Q: A phenylalanine on one helix of this target meets several binder side chains at once. The target is a PadR family transcriptional regulator from a candidate division WOR-3 bacterium: MRDLENSYICFYNICAMRRRCGRFYHEMEGMGLKPGFILEGLILKLLAQEPMHGYEIFTRIEEYFSEIPSFRGLVMRGVGYRILRMMEEFGLIASEWDVSVGPARRVYKITEDGLKTLEAFINSLNTLKMTLEKILSFLNQEV

The starting binder is a nanobody: DVQLQASGGGSVQAGGSLRLSCVASQNIFSFMMMGWYRQVPGSQRERVALITGNIVIYAGSVEGRFTISRDNAKNSIYLQMNNLKPEDSAVYYCRAFDFDFYWGQGTQVTVSS

Predicted starting complex, target first:
């Protein structure tokens, strides 16, 4: 049971220690689709809608992509928090401590530079989508 | 251990140009983010230009005059600074992130009127 699930996850490019999965992951990077850049764009989109805690950000991303096997493990929480720190250090997001309920947690919010980055990210993905559609149209032409 | 080596600073008259270089000790394709910052004495470091993937962001004060670029084969990023103004005078730093943060050493840019 668990070996089949691990093979399934490995098949969808989740585990670097399973060398076959790493090939698909590296091919995504060759196309400029590093998981970190995808995660950055998704974080920016959520925070453009409303400020939220880091835990909530990652939970929402995991739930939204839960039925897409190739996106399982897109959010590794340790990596995700390092990316949040990077985004704050580069000024794409800002944070404040929220001490109102339970343990103190950081609330993140998007900045003006973050909104510019999100817009550019969406534009880049739309261009890639259009390019892929045109390539597929050519490839699907009758011989 | 990542090292960033910044160079290309100097003195120039207003309206002139300079090109800063930052050479990394490792493949810069591995960085999620790289950028240029500047600092005048008594102030915090100011973000000047940022590159993340194929996305470039400039500070409003330099947009249209400065251009950040990347050469993966040389493990380098550059900052082309055109139409320089006295207020561009600062120590310029490069920065990178690959799940840890790195700073280059500063290079002084001085613009005289």
């Amino acid at each position: 049971m668990r070996d089949l699930e691990n093979s399934y996850i490995c098949f969808y490019n989740i585990c670097a220690m399973r060398r076959r999965c790493g090939r698909f992951y590296h091919e995504m990077e060759g196309m400029g689709l590093k998981p970190g850049f995808i995660l950055e764009g998704l974080i920016l989109k959520l925070l453009a809608q409303e400020p939220m805690h880091g835990y909530e950000i990652f939970t929402r991303i995991e739930e939204y992509f839960s039925e897409i096997p190739s996106f399982r493990g897109l959010v590794m929480r340790g990596v995700g928090y390092r990316i949040l720190r990077m985004m704050e250090e580069f000024g794409l997001i800002a944070s404040e401590w929220d001490v109102s309920v339970g343990p103190a947690r950081r609330v993140y919010k998007i900045t003006e530079d973050g909104l510019k980055t999100l817009e550019a990210f969406i534009n880049s993905l739309n261009t890639l989508k259009m390019t892929l559609e045109k390539i597929l149209s050519f490839l699907n032409q009758e011989v | 251990d990542v090292q960033l080596q910044a160079s290309g600073g100097g003195s120039v008259q207003a309206g002139g140009s300079l090109r800063l270089s930052c050479v990394a000790s490792q493949n810069i394709f591995s960085f999620m983010m790289m950028g240029w910052y500047r600092q005048v004495p008594g102030s915090q470091r100011e973000r000047v230009a940022l590159i993340t993937g194929n996305i470039v962001i400039y500070a409003g004060s330099v947009e249209g005059r400065f251009t950040i670029s990347r050469d993966n084969a040389k493990n380098s990023i550059y900052l082309q600074m055109n139409n320089l103004k006295p207020e561009d005078s600062a120590v310029y730093y490069c920065r990178a992130f690959d799940f840890d943060f790195y700073w280059g050493q500063g290079t002084q840019v001085t613009v005289s009127s």

How do they fit together?

A: That residue is target F90, numbering each chain sequentially rather than by an antibody scheme. Binder M33, R47, L50, F97 and F101 gather around it. Every structure and effect here is a computed prediction, with no binding measurements behind it.

Q: Quick check on S30N/F99G: gain, loss, or wash?

A: A predicted gain, so this mutant becomes the current lead. In CDR1, S30 only grazes target K34, whereas N30 rests against target I14, C15 and A16. In CDR3, G99 trades phenylalanine's packing against target V79, R82 and I83 for a backbone hydrogen bond to R82. Glycine's flexibility may help, but neither mutation is isolated.

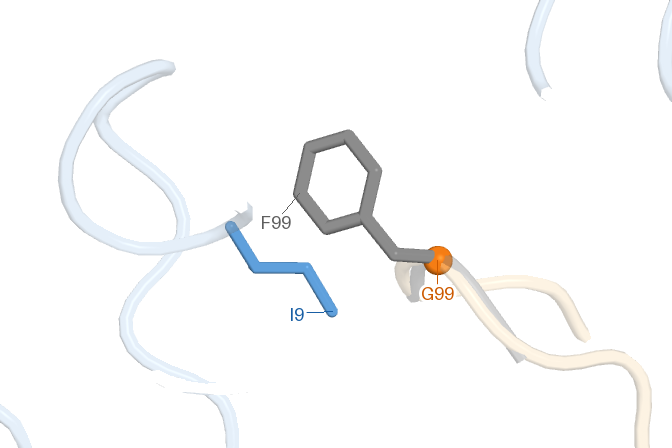
F99G near target I9, with the old binder laid onto the new pose: old side chain gray, new orange, target blue. The close-ups each come from a single predicted structure, whose polar contacts are dashed; the text counts only contacts that most of the models share.

Q: Would you estimate that L50P/D100H/F101N improves, impairs, or maintains binding?

A: Likely impairs. The mutant cannot be placed reliably. In the lead, L50 touches target F90, D100 forms a salt bridge with target R82, and F101 covers target R85, M86, E89 and F90. Losing both charge and nonpolar bulk is a plausible cause.

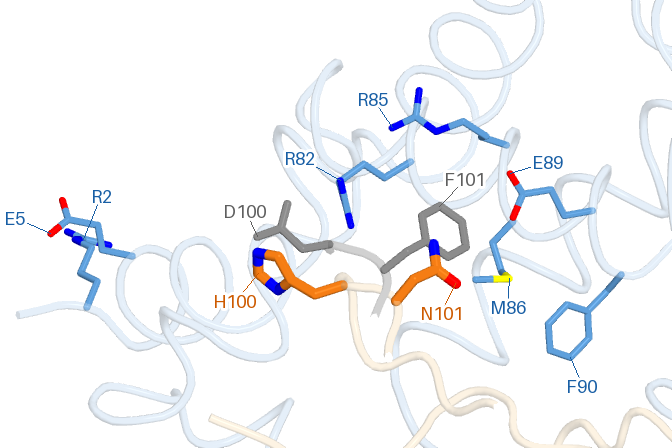
F101N and D100H, with target R82, R85, M86, E89 and F90.

Q: Is the effect of F29L/N30K on affinity positive, negative, or null?

A: About null in the prediction, so the lead stays. L29 loses contact with target E29 but keeps the backbone hydrogen bond to target K34. K30 leaves target I14 through A16 and just brushes N13. Neither original CDR1 side chain seems essential.

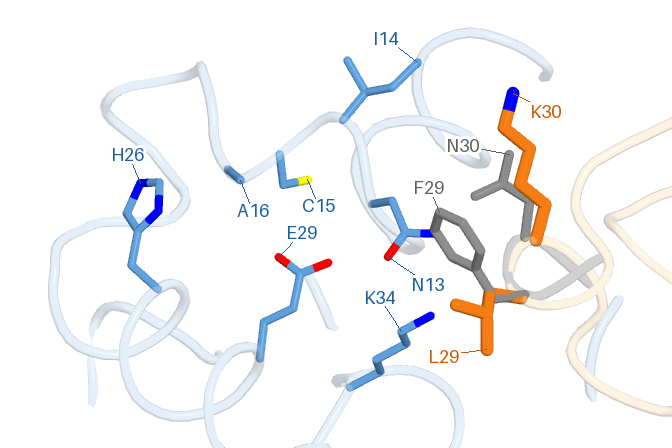
F29L/N30K, with target N13 through A16, E29 and K34.

Q: Does N30V/T52M/D100H make the association less stable?

A: Yes, much less stable, as modelled, and no dependable arrangement emerges. Methionine lacks the hydroxyl that suits CDR2's T52 to hydrogen bonding with target E40, and histidine lacks D100's negative charge for target R82. Either loss, or the valine, could contribute.

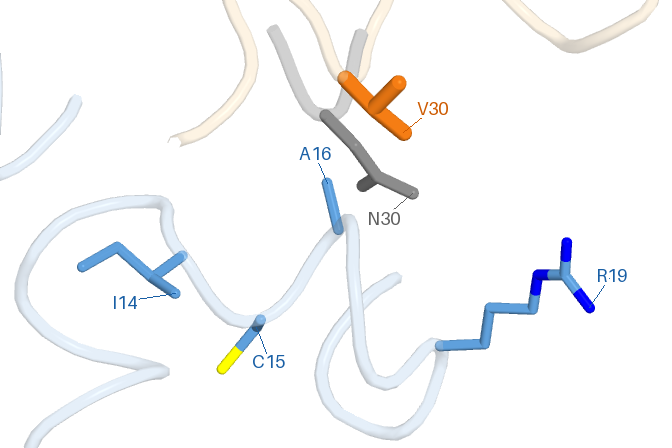
N30V, with target I14, C15, A16 and R19.

Q: G99R/D100I/F101L: gain, loss, or wash?

A: A predicted loss, with the new contacts uncertain. CDR3 gives up its acid and the F101 ring, and gains a positive charge where G99 meets target R82. Repulsion there is one possibility.

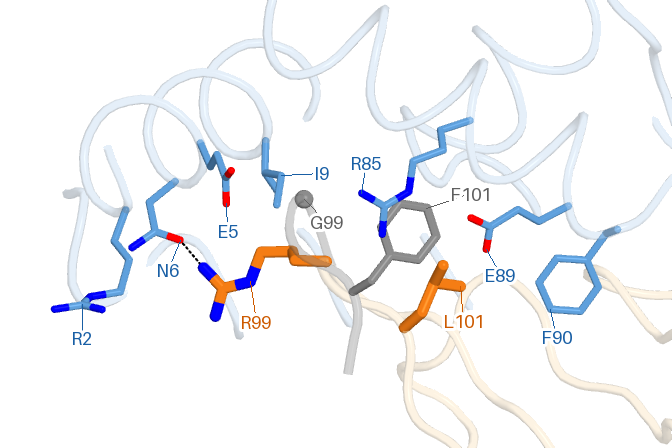
G99R and F101L, with target I9, R85, E89 and F90.

Q: What is your estimate for F29S/T52W: improved, impaired, or maintained binding?

A: Likely impaired, and the geometry is unresolved. Binder F29 bonds to target K34 through its backbone and has tolerated leucine, so suspicion leans toward bulky tryptophan displacing T52's bond to target E40. Serine may still play a part.

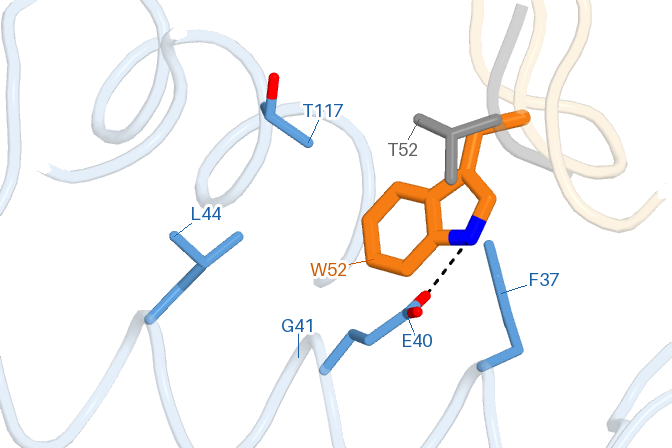
T52W, with target F37, E40, G41, L44 and T117.

Q: Is N30Y/L50E positive, negative, or null for affinity?

A: Strongly negative, by prediction, with no trustworthy placement. Glutamate puts a charge where L50 meets the nonpolar ring of target F90, which is probably costly. Tyrosine might also crowd target I14 through A16, where N30 fits.

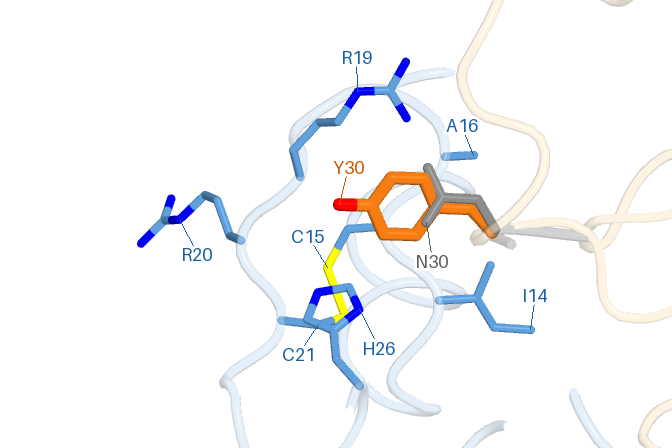
N30Y laid onto the earlier design's pose, with target I14, C15, A16 and R19.

Q: Does N30S/M32N/T52M destabilize the association?

A: Yes, it is expected to be less stable, though the mutant's contacts are unclear. M32 lies against target G36, F37, I83 and M86, a greasy patch that probably suits asparagine poorly. Binder N30 and T52 disappear too, so the blame cannot be assigned.

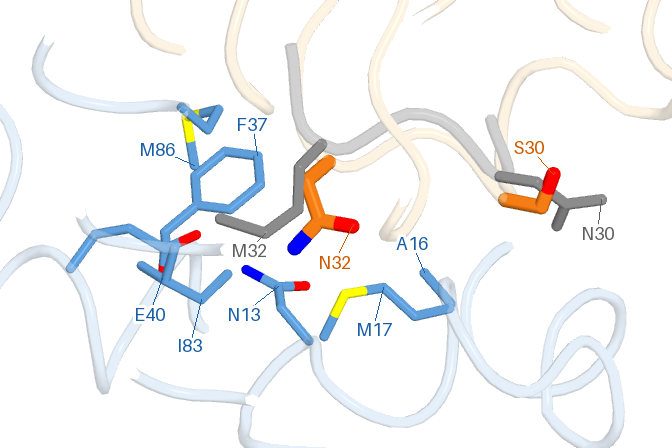
M32N and N30S, with target A16, F37, I83 and M86.

Q: Quick check on M32L/Y102H: gain, loss, or wash?

A: A large predicted gain, making this the current lead. L32 keeps target G36, F37 and M86 and exchanges I83 for F11. Elsewhere, binder N54 gains a hydrogen bond to target S124, binder I55 reaches target F37, and binder E63 pairs with target K116, while binder R47 stops packing against F90.

Binder position 102 has no consistent contact before or after. Compact, nonpolar leucine is therefore a tempting explanation, but histidine could act indirectly.

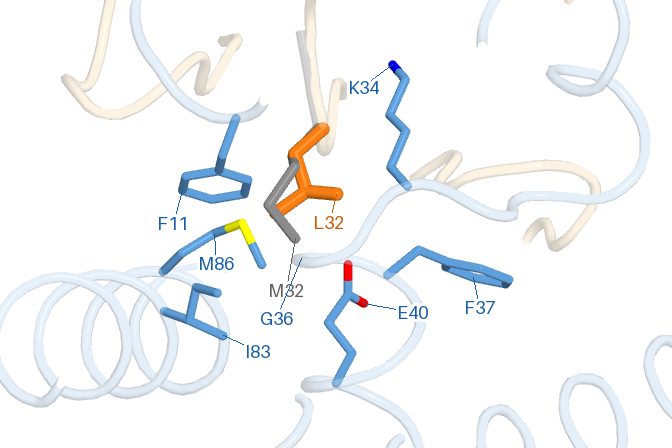
M32L, with target F11, G36, F37, I83 and M86.

Q: Should G99Y/F101W improve, impair, or maintain binding?

A: Likely impair it, severely. Y99 keeps the backbone bond to target R82, adds packing against target I14, V79 and I83, and bonds to the target G36 backbone. W101 retains target M86, E89 and F90 but loses R85. The binder shifts, however, separating its Y37, L50 and N54 from target E89, L92 and S124, respectively. The extra bulk seems to buy local contacts at the expense of the wider fit.

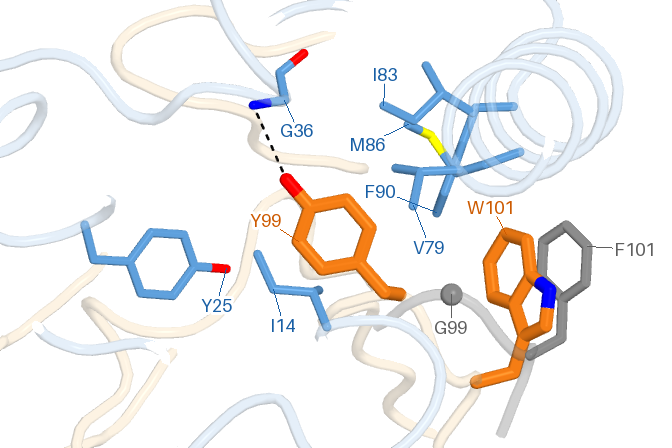
G99Y/F101W, with target I14, G36, V79, I83, M86 and F90.

Q: Is the effect of L32F/G53F/F101D positive, negative, or null?

A: Very negative for computed affinity, leaving no convincing complex. Binder L32 and G53 both lie by target F37, where added rings may not fit. Aspartate also replaces F101's broad surface with a negative charge near target E89.

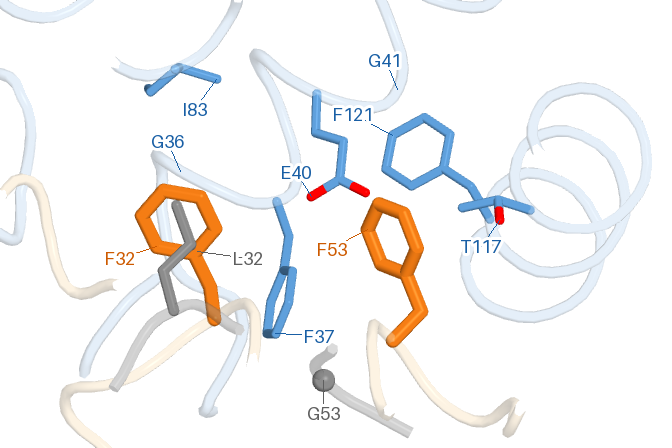
L32F and G53F, with target G36, F37, E40 and F121.

Q: Does F29K/I55F/F101W make the association less stable?

A: Yes, far less, in the prediction, and the docking is uncertain. I55 in CDR2 nestles among target F37, T117, A120 and F121, where phenylalanine may be too large. W101 again accompanies a decline, though never alone, and binder F29's ring is also gone.

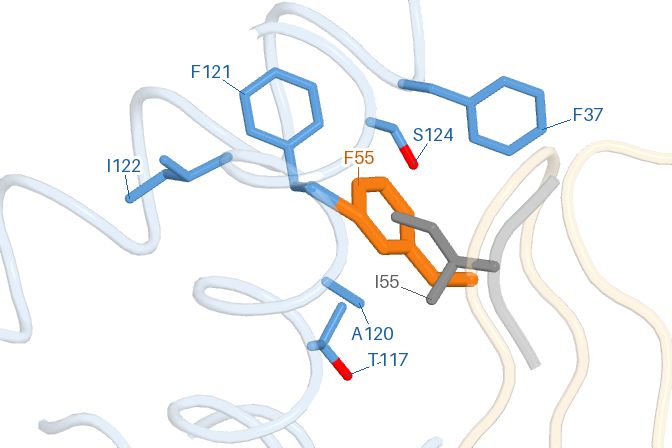
I55F, with target F37, T117, A120 and F121.

Q: And F31L/L32M/G99D: gain, loss, or wash?

A: A large predicted loss, without a reliable structure to explain it. Binder F31 and G99 make backbone bonds to target K34 and R82, so replacing them may alter loop shape. Position 32 also reverts to methionine.

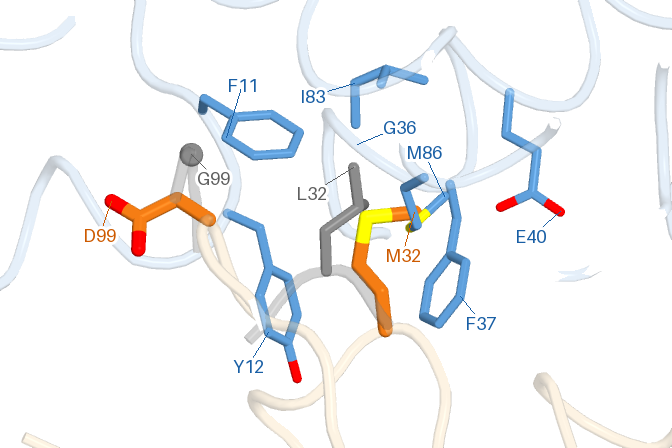
L32M and G99D, with target F11, G36, F37, I83 and M86.

Q: Estimate whether L50V/F101Y improves, impairs, or maintains binding.

A: Likely impairs it greatly, with no clear binding arrangement. Valine may be too short to reach target F90 and L92 as L50 does, and tyrosine's hydroxyl may not fit where F101 sits. Both mutations look conservative, but both border target F90.

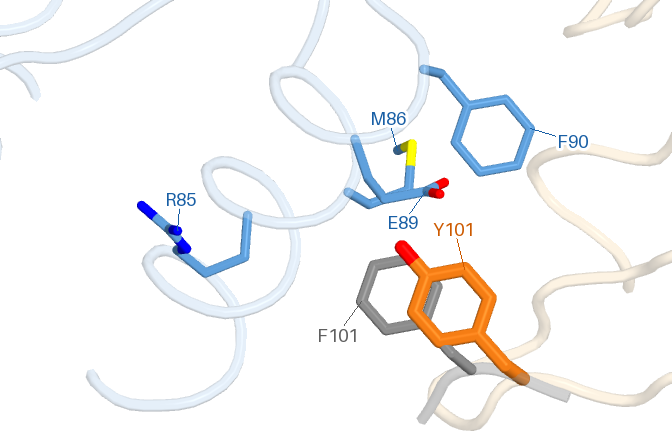
F101Y, with target R85, M86, E89 and F90.

Q: Is V56K/Y58N/D100N positive, negative, or null for affinity?

A: Positive, as predicted, and it becomes the current lead. Binder position 56 still has no lasting contact, position 58 now skims target K116 as well as D113, and position 100 only brushes target R82 before and after. Binder E63 loses its salt bridge to K116. These contacts do not explain the gain.

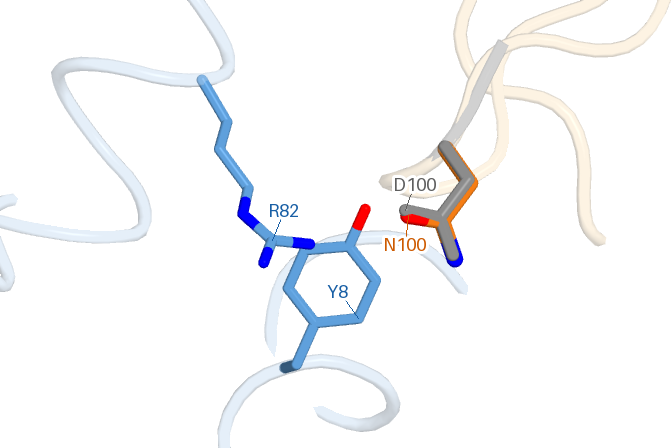
D100N, with target Y8 and R82.

Q: Which design is best overall?

A: That one, carrying S30N/M32L/V56K/Y58N/F99G/D100N/Y102H and predicted to bind far better than the start: DVQLQASGGGSVQAGGSLRLSCVASQNIFNFLMMGWYRQVPGSQRERVALITGNIKINAGSVEGRFTISRDNAKNSIYLQMNNLKPEDSAVYYCRAFDGNFHWGQGTQVTVSS

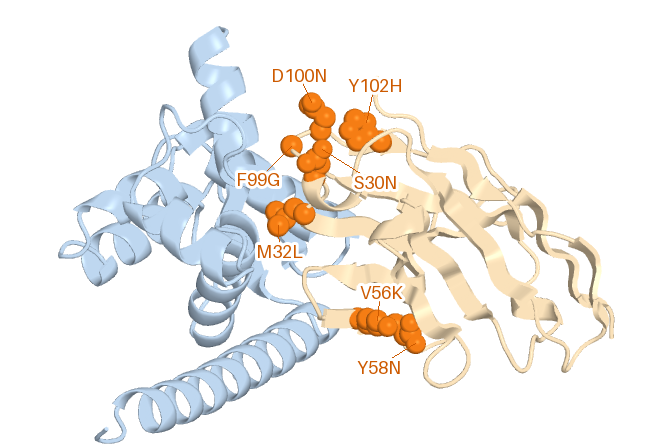
The final complex, target pale blue and binder pale orange, with side chains that differ from the start as orange spheres.

Q: What does this target want from a binder?

A: The predictions favor closely fitted nonpolar side chains. Binder L32, M33, L50, F97 and F101 cover the surface around target M86 and F90, while binder I55 and I57 lie along target D113 to F121.

Polar partners surround that core: binder Y37 and R95 for target E89, R47 for target D113 and the F90 backbone, T52 for target E40, and N54 for target S124. The CDR1 backbone holds target K34. Glycine is favored at binder position 99, and position 100 need not be acidic.

The predictions disfavor replacing binder L50, T52 or F101, putting a polar residue at 32, or adding bulk at 32, 53, 55 or 99. Each of those warnings is inferred from mutations made in combination.